# Fitting a minibinder to a Pseudomonas DUF1652 protein

The target is a DUF1652 domain-containing protein from Pseudomonas caspiana, and the binder is an 85-residue minibinder.

Target sequence, possibly one domain of the protein: MYSKPDIQRVLETAFLPSRCECAIGVSDNFSVKLINPESGDIELYVTGIAFSELSTSRSIARLVLSLKEQRDLMGKMELSMKRLG

Starting binder: MILKLKKEYVATAIPVSEDEYEAYVGFKKMSEKEAKEYVKKNRKEIYEVLKELIGGDIVLSKKPKHTLFGKNGLVVLMFDVTKKR

Backbone model:
Amino acid sequence: MYSKPDIQRVLETAFLPSRCECAIGVSDNFSVKLINPESGDIELYVTGIAFSELSTSRSIARLVLSLKEQRDLMGKMELSMKRLG
Amino acid sequence: MILKLKKEYVATAIPVSEDEYEAYVGFKKMSEKEAKEYVKKNRKEIYEVLKELIGGDIVLSKKPKHTLFGKNGLVVLMFDVTKKR
């Protein structure tokens, strides 16, 4: 089982140069915020992450890959949503 | 990645394994609460859009697994989806 500082360290390193902020929610949900270091804009903010997703090195690695994919997806969705005007 | 653009939202589905997908439904100008209510009220339409994206019958989870927040007010709900064989 990983400590919260260890989980935060892994996530912070995995997303450089983006800044990673991690927090525990009220309902034992985990959240991750990826921040562009140049602009300070939020690139991705994810809530609802269950502690079970953070219980092993394998599940943490899987979460990192998912978050990277979701960051890319968010950019594509933002472009598509310009058409919803 | 194929995006389905609807009046109020954009949707896509990403394969995780042979029968498992992550569905993403993104909204502009809605809070997380409003987006969740929209999905609840419009579940049938969203089911059909995801069925079309995935290419077969599906089981759509009742609640989003994650909520993703991006730039410019983008809120995205992520659902676990299983493709039926």

The site combines a target strand, Leu44 to Thr47, with a largely hydrophobic helix face bearing Gln70, Leu73, Met74, Met77 and Met81. Nothing here has been made or tested; structures and binding effects alike are computed. Each mutant is compared with the parent, the best design up to that point.

## 1. H66I, L68R and K71Y

Do these swaps mature affinity? Binder His66 hydrogen-bonds to target Glu53, Leu68 rests against the target's Leu44, Gln70 and Met74, and Lys71 makes a backbone hydrogen bond with target Glu78.

Prediction: No, affinity erodes sharply. The pose shifts, Ile66 and Arg68 find no lasting contact, and Tyr71 lands on target Ser66. Losing a polar bond while putting charge into a greasy patch may explain it.

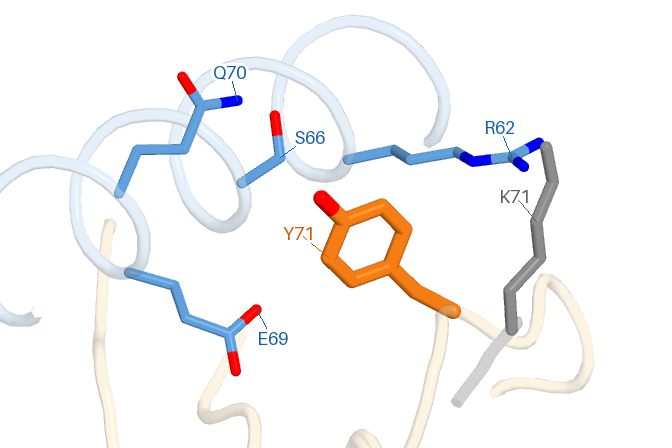
K71Y near target Ser66 and Gln70, with the old binder overlaid on the new pose; old side chains are gray, new ones orange and target residues blue. The close-ups each come from a single predicted structure, whose polar contacts are dashed; the discussion ignores those that don't recur across predictions.

## 2. L3Y and L68Y

What happens to the bound state with these tyrosines? Binder Leu3 grazes target Lys76 and Ser80, while Leu68 sits between the target's strand and helix.

Prediction: It is strongly destabilised. Tyr3 meets target Leu73, and Tyr68 adds target Val46 and a hydrogen bond to Gln70. But binder Met1 and Val10 each lose some hold on the helix, so the bulkier rings may disturb the wider fit.

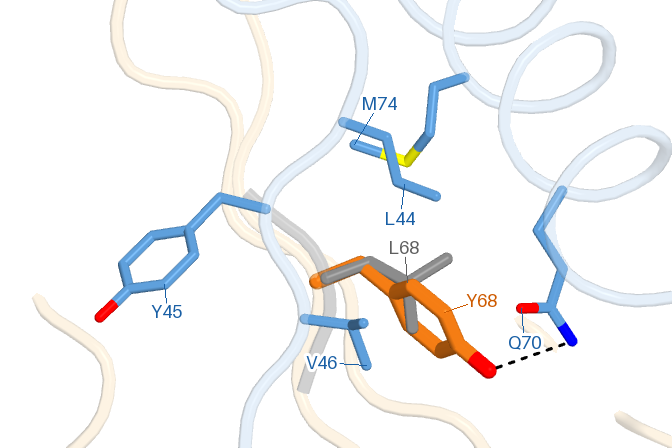
L68Y among target Leu44, Val46, Gln70 and Met74.

## 3. V10S, E32S and L68Y

Does this mutant give the target a stronger partner? Binder Val10 lies on target Met77 and Met81, Glu32 brushes target Thr47, and Leu68 occupies its spot beside target Leu44.

Prediction: No, a much weaker one. Ser10 keeps only Met81, Ser32 has no steady partner, and Tyr68 again bonds to target Gln70. A small polar serine probably covers methionines poorly, though the tyrosine is also suspect.

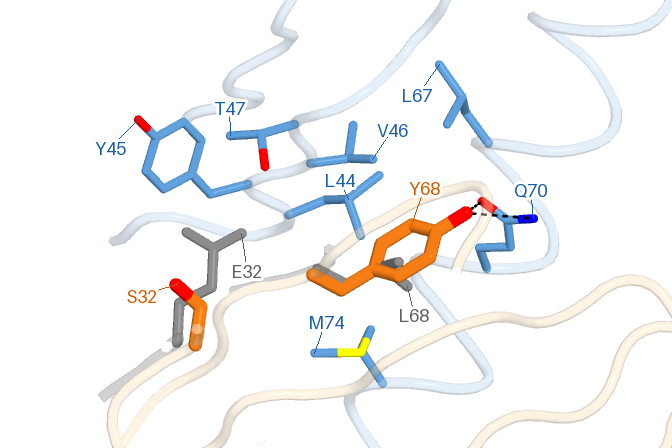
L68Y and E32S with target Leu44, Thr47, Gln70 and Met74.

## 4. Y24M and K71H

Which way does binding move? Binder Tyr24 hydrogen-bonds to target Gln70 and covers Leu73 and Met77; Lys71 has its backbone bond with target Glu78.

Prediction: Neither way, so the parent stays. Met24 keeps the hydrophobic contacts but loses Gln70, while His71 reaches target Asp41 and bonds to the Ile42 backbone. Either both swaps are mild or they offset each other.

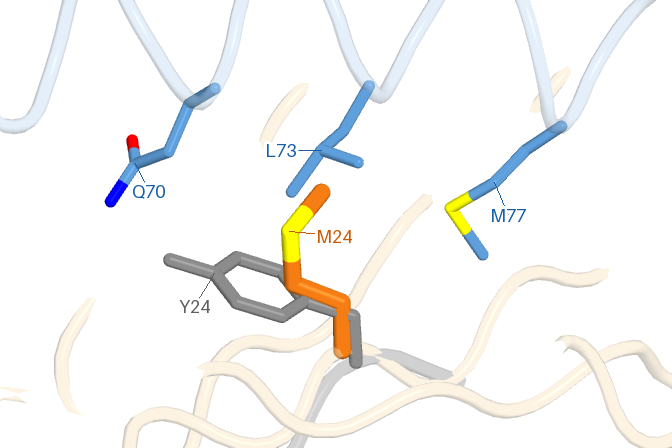
Y24M beside target Gln70, Leu73 and Met77.

## 5. E8N, F27P and H66Y

How do these swaps affect binding strength? Binder Glu8 and Phe27 skim target Leu84 and Met81, respectively. Binder His66 touches target Val46 and Ile49 and bonds to Glu53.

Prediction: Strength drops steeply. Tyr66 keeps those partners and adds target Gln70, and Pro27 meets the helix methionines, but binder Met1 loses target Leu73 and Lys76. Proline lacks a backbone NH and may distort its strand.

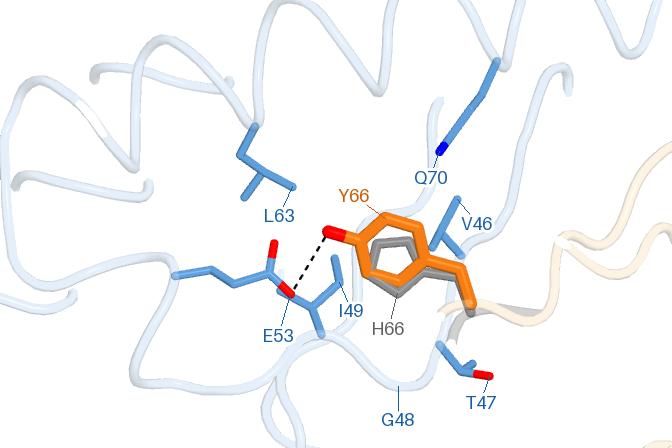
H66Y with target Val46, Ile49, Glu53 and Gln70.

## 6. K7F and T12S

Can this mutant out-bind the parent? Binder Lys7 only just reaches target Leu84, and Thr12 is similarly marginal at target Leu73 and Met77.

Prediction: No, it roughly ties and is not kept. Both new side chains stay peripheral, which probably explains the tie. New contacts elsewhere, including binder Glu22 bonding to target Ser66, bring no clear benefit.

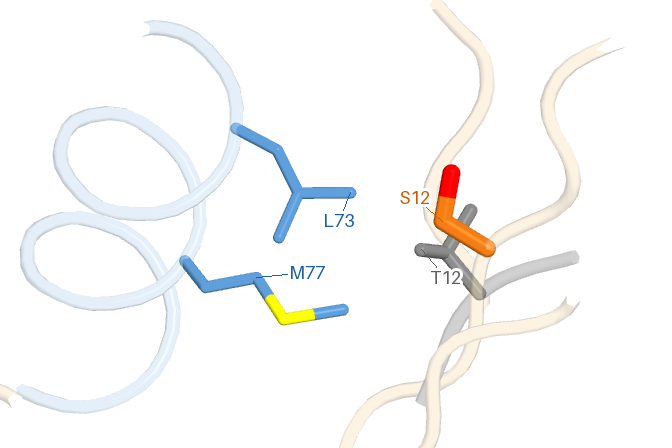
T12S near target Leu73 and Met77.

## 7. L5I, K7M and K65Q

Is this an affinity-maturing set? Binder Leu5 leans on target Ser80, Arg83 and Leu84. Binder Lys7 grazes that same leucine, and Lys65 grazes target Thr47, Gly48 and Glu53.

Prediction: No, affinity erodes. Ile5 holds only Leu84, Met7 loses touch, and Gln65 stays marginal. Isoleucine's earlier branching may fit less well, and removing a positive charge near Glu53 could contribute.

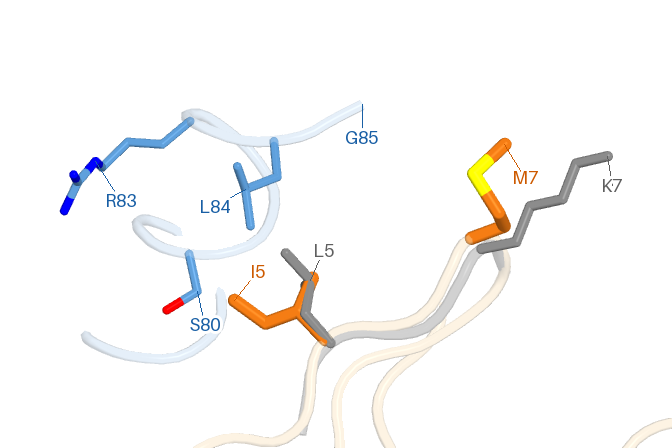
L5I and K7M by target Ser80, Arg83 and Leu84.

## 8. L3W, G26K and F27R

How does the bound state respond? Binder Leu3 lightly touches target Lys76 and Ser80, Gly26 lies near target Met77 and Met81, and Phe27 skims the latter.

Prediction: It is severely destabilised, and no reliable pose emerges. With no contacts to read, one guess is that long, charged side chains cannot fit against the methionines.

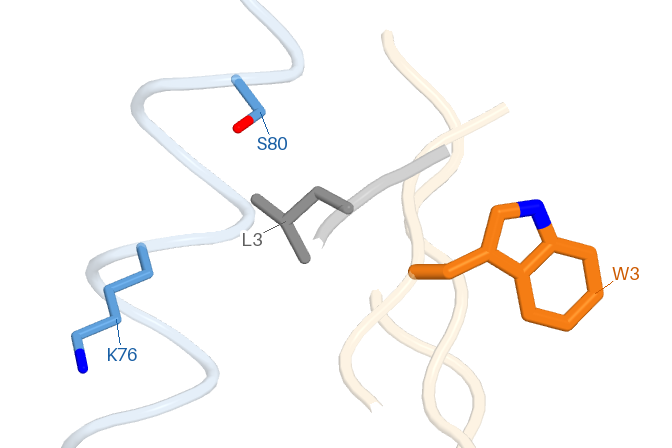
L3W near target Lys76 and Ser80, with the mutant overlaid on the parent's pose.

## 9. K6N and F69R

Does the target gain a stronger partner here? Binder Lys6 brushes target Leu84. Binder Phe69 pairs backbones with target Tyr45, and also lies against Tyr45 and Thr47.

Prediction: Yes, a stronger one, which becomes the parent. Arg69 keeps the pairing and the Tyr45 contact but gives up Thr47; Asn6 remains peripheral. Arginine can sit favorably against an aromatic ring, but the contacts don't clearly explain the gain, and neither swap is isolated.

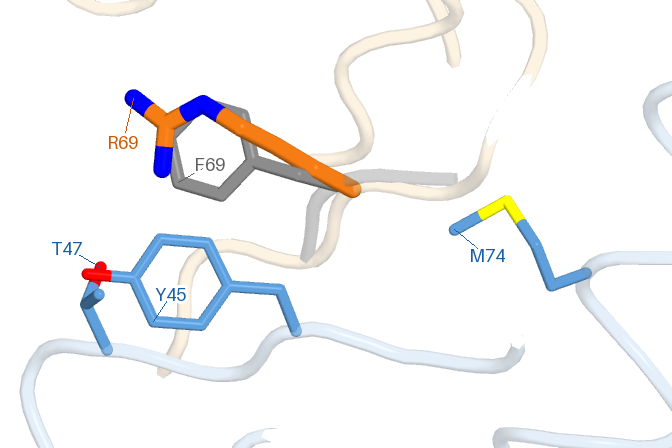
F69R beside target Tyr45 and Thr47.

## 10. K28L and K65D

In which direction do these swaps take binding? Binder Lys28 rests on target Met81, and Lys65 hovers near target Thr47, Gly48 and Glu53.

Prediction: Steeply downward. Leu28 still touches Met81, but Asp65 has no stable contact, and neighboring binder His66 loses target Val46 and Ile49. Repulsion between Asp65 and the target's Glu53 is a plausible cause.

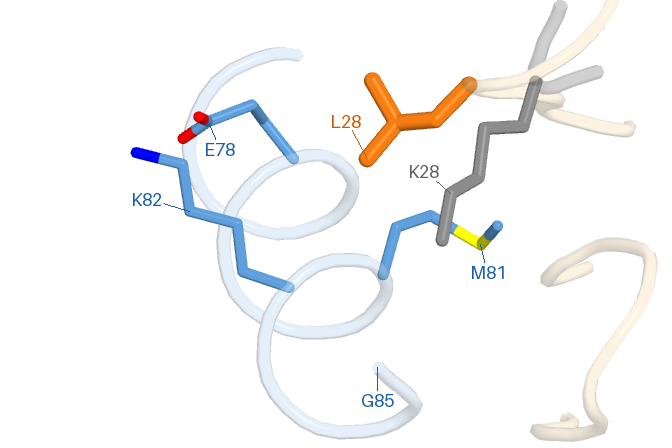
K28L with target Glu78, Met81 and Lys82.

## 11. L68K and L74R

What does this pair do to binding strength? Binder Leu68 touches target Leu44, Gln70 and Met74, while binder Leu74 covers target Met74, Met77 and Glu78.

Prediction: Strength falls heavily, with no dependable pose. Both swaps put charge against largely hydrophobic surface, where shedding water is likely to be costly.

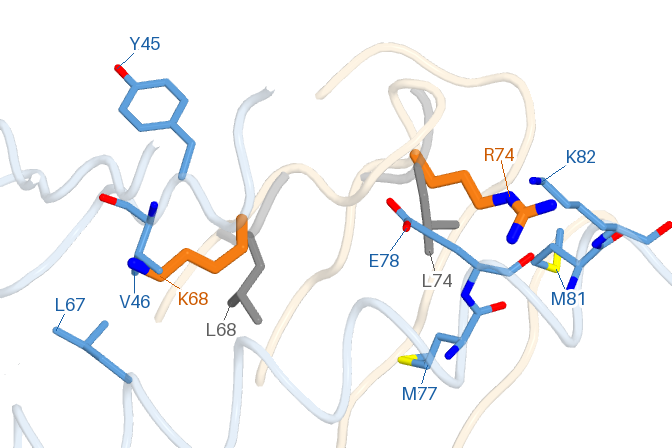
L68K and L74R near target Val46, Met77 and Glu78, with the mutant overlaid on the parent's pose.

## 12. Y9K and L68D

Can these swaps beat the parent? Binder Tyr9 has only glancing contact with target Met81, and Leu68 nestles against target Leu44, Gln70 and Met74.

Prediction: No, the mutant falls far short. The binder adopts a different pose, with Lys9 disengaged and Asp68 salt-bridged to target Arg62. The acid seems ill suited to the leucine's old spot, and a new salt bridge does not rescue the design.

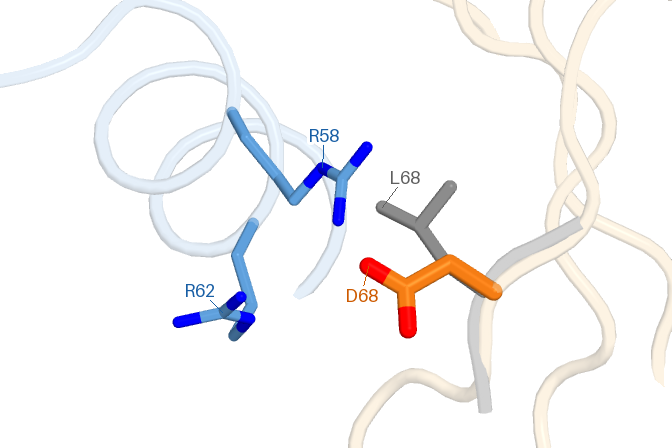
L68D with target Arg58 and Arg62, the old binder overlaid on the new pose.

## 13. T67E, K71H and V76K

Would these swaps count as affinity maturation? Binder Thr67 pairs backbones with target Thr47, and Val76 sits on target Met74 and Met77. In this parent, binder Lys71 salt-bridges target Asp41 and pairs backbones with Ile42.

Prediction: No, affinity erodes badly, and no trustworthy pose is found. Since K71H appeared in a neutral mutant of the earlier parent, suspicion falls more on the new charges, especially lysine against the methionines.

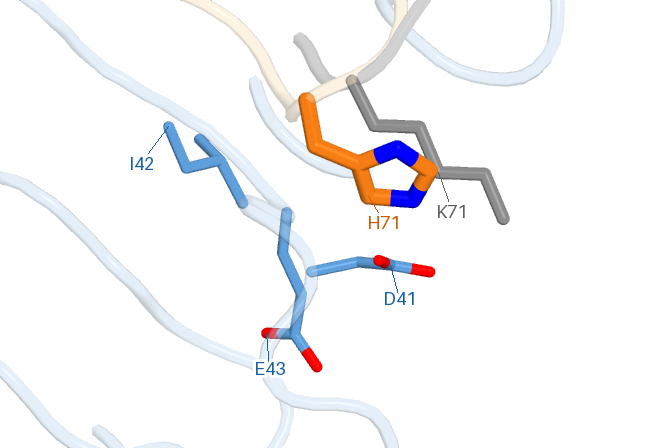
K71H near target Asp41 and Ile42, with the mutant overlaid on the parent's pose.

## 14. H66R, T67I and L74H

What is the effect on the bound state? Binder His66 touches target Val46 and Ile49 and bonds to Glu53, Thr67 pairs with target Thr47, and Leu74 lies on target Met74, Met77 and Glu78.

Prediction: It is stabilised, and this mutant becomes the parent. Arg66 salt-bridges target Glu53 and hydrogen-bonds to Ser66 and Gln70. Ile67 preserves the pairing, and His74 settles on target Glu78 and Met81. Binder Val10 and Lys28 also gain target Leu84. Arginine's long reach into a polar cluster is an appealing explanation, though the swaps share the credit.

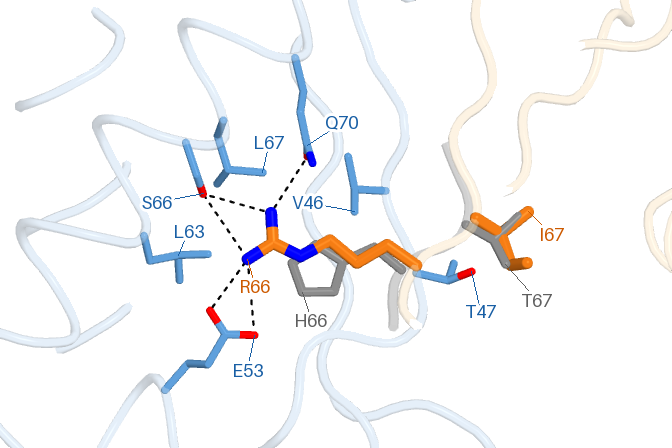
H66R and T67I with target Thr47, Glu53, Ser66 and Gln70.

## 15. L68Y and G70M

Is this mutant a stronger partner for the target? Binder Leu68 now touches target Leu44 and Gln70, while loop residue Gly70 skims target Ile42, Met74 and Glu78.

Prediction: No, a far weaker one. Tyr68 again bonds to target Gln70, and Met70 spreads over target Met74, Glu78 and Met81, while binder His74 loses Glu78. Crowding is a possible cause, and the loop may also need glycine's flexibility.

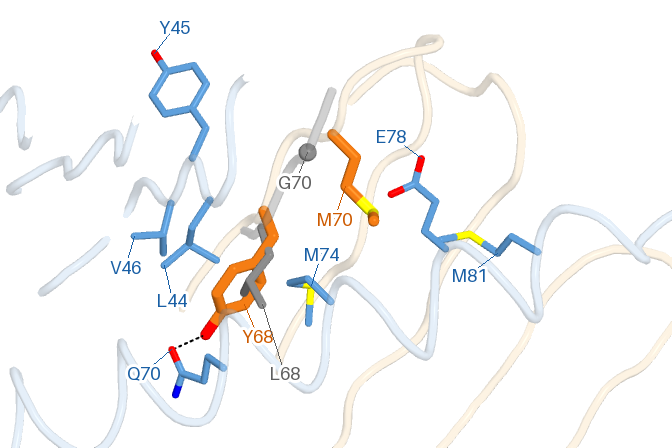
L68Y and G70M among target Leu44, Gln70, Met74 and Met81.

## 16. N6L, F27D and I67V

Does binding go up or down? Binder Asn6 and Phe27 brush target Leu84 and Met81, respectively, and Ile67 pairs backbones with target Thr47.

Prediction: Down, by a large margin. The swapped positions keep much the same contacts, though binder Lys71 trades its salt bridge with target Asp41 for a backbone bond with Glu78. That hardly explains so large a drop; losing Phe27 may unsettle the binder's own fold.

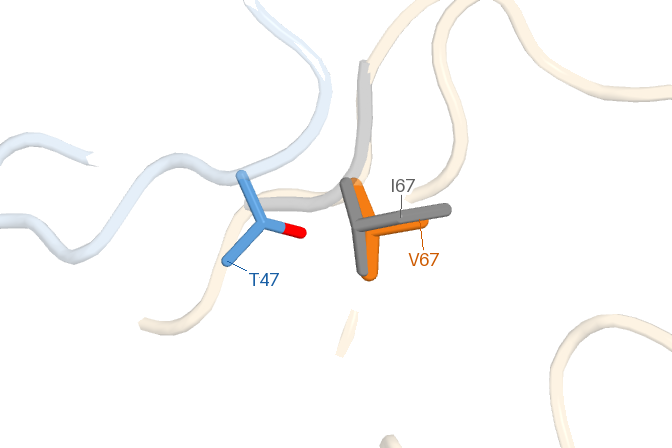
I67V beside target Thr47.

## What this target wants

The best design is mutant 14, carrying K6N, H66R, T67I, F69R and L74H. It is predicted to bind better than the start, with a confidently modelled interface.

Final binder: MILKLNKEYVATAIPVSEDEYEAYVGFKKMSEKEAKEYVKKNRKEIYEVLKELIGGDIVLSKKPKRILRGKNGHVVLMFDVTKKR

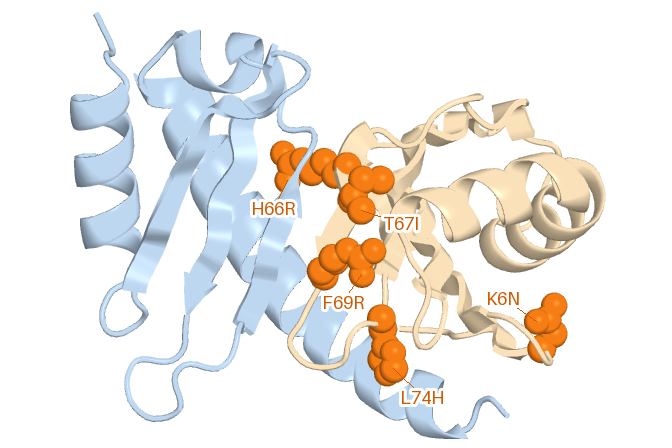
The final complex, with the target pale blue, the binder pale orange and side chains changed from the start as orange spheres.

The predictions favor a binder that pairs with the target's strand while covering its helix. Binder positions 67 and 69 supply backbone bonds to target Thr47 and Tyr45, and accept isoleucine and arginine. Between them, leucine is the favored choice at 68: every mutant with tyrosine or a charged residue there fares far worse, although always alongside other swaps.

Against the helix, the models favor keeping binder Met1, Leu5, Val10 and Val76 hydrophobic, with tyrosine or perhaps methionine at 24. Polar side chains suit the edges: binder Arg66 at target Glu53, Ser66 and Gln70, binder Lys71 at target Asp41, and binder His74 at target Glu78 and Met81.

The predictions argue against new charges facing the helix methionines, an acid at binder 65, and replacing binder Phe27 or Gly70, though no mutant isolates these effects. Extra contacts alone are a poor guide, since several mutants gain them and are still predicted to bind far worse.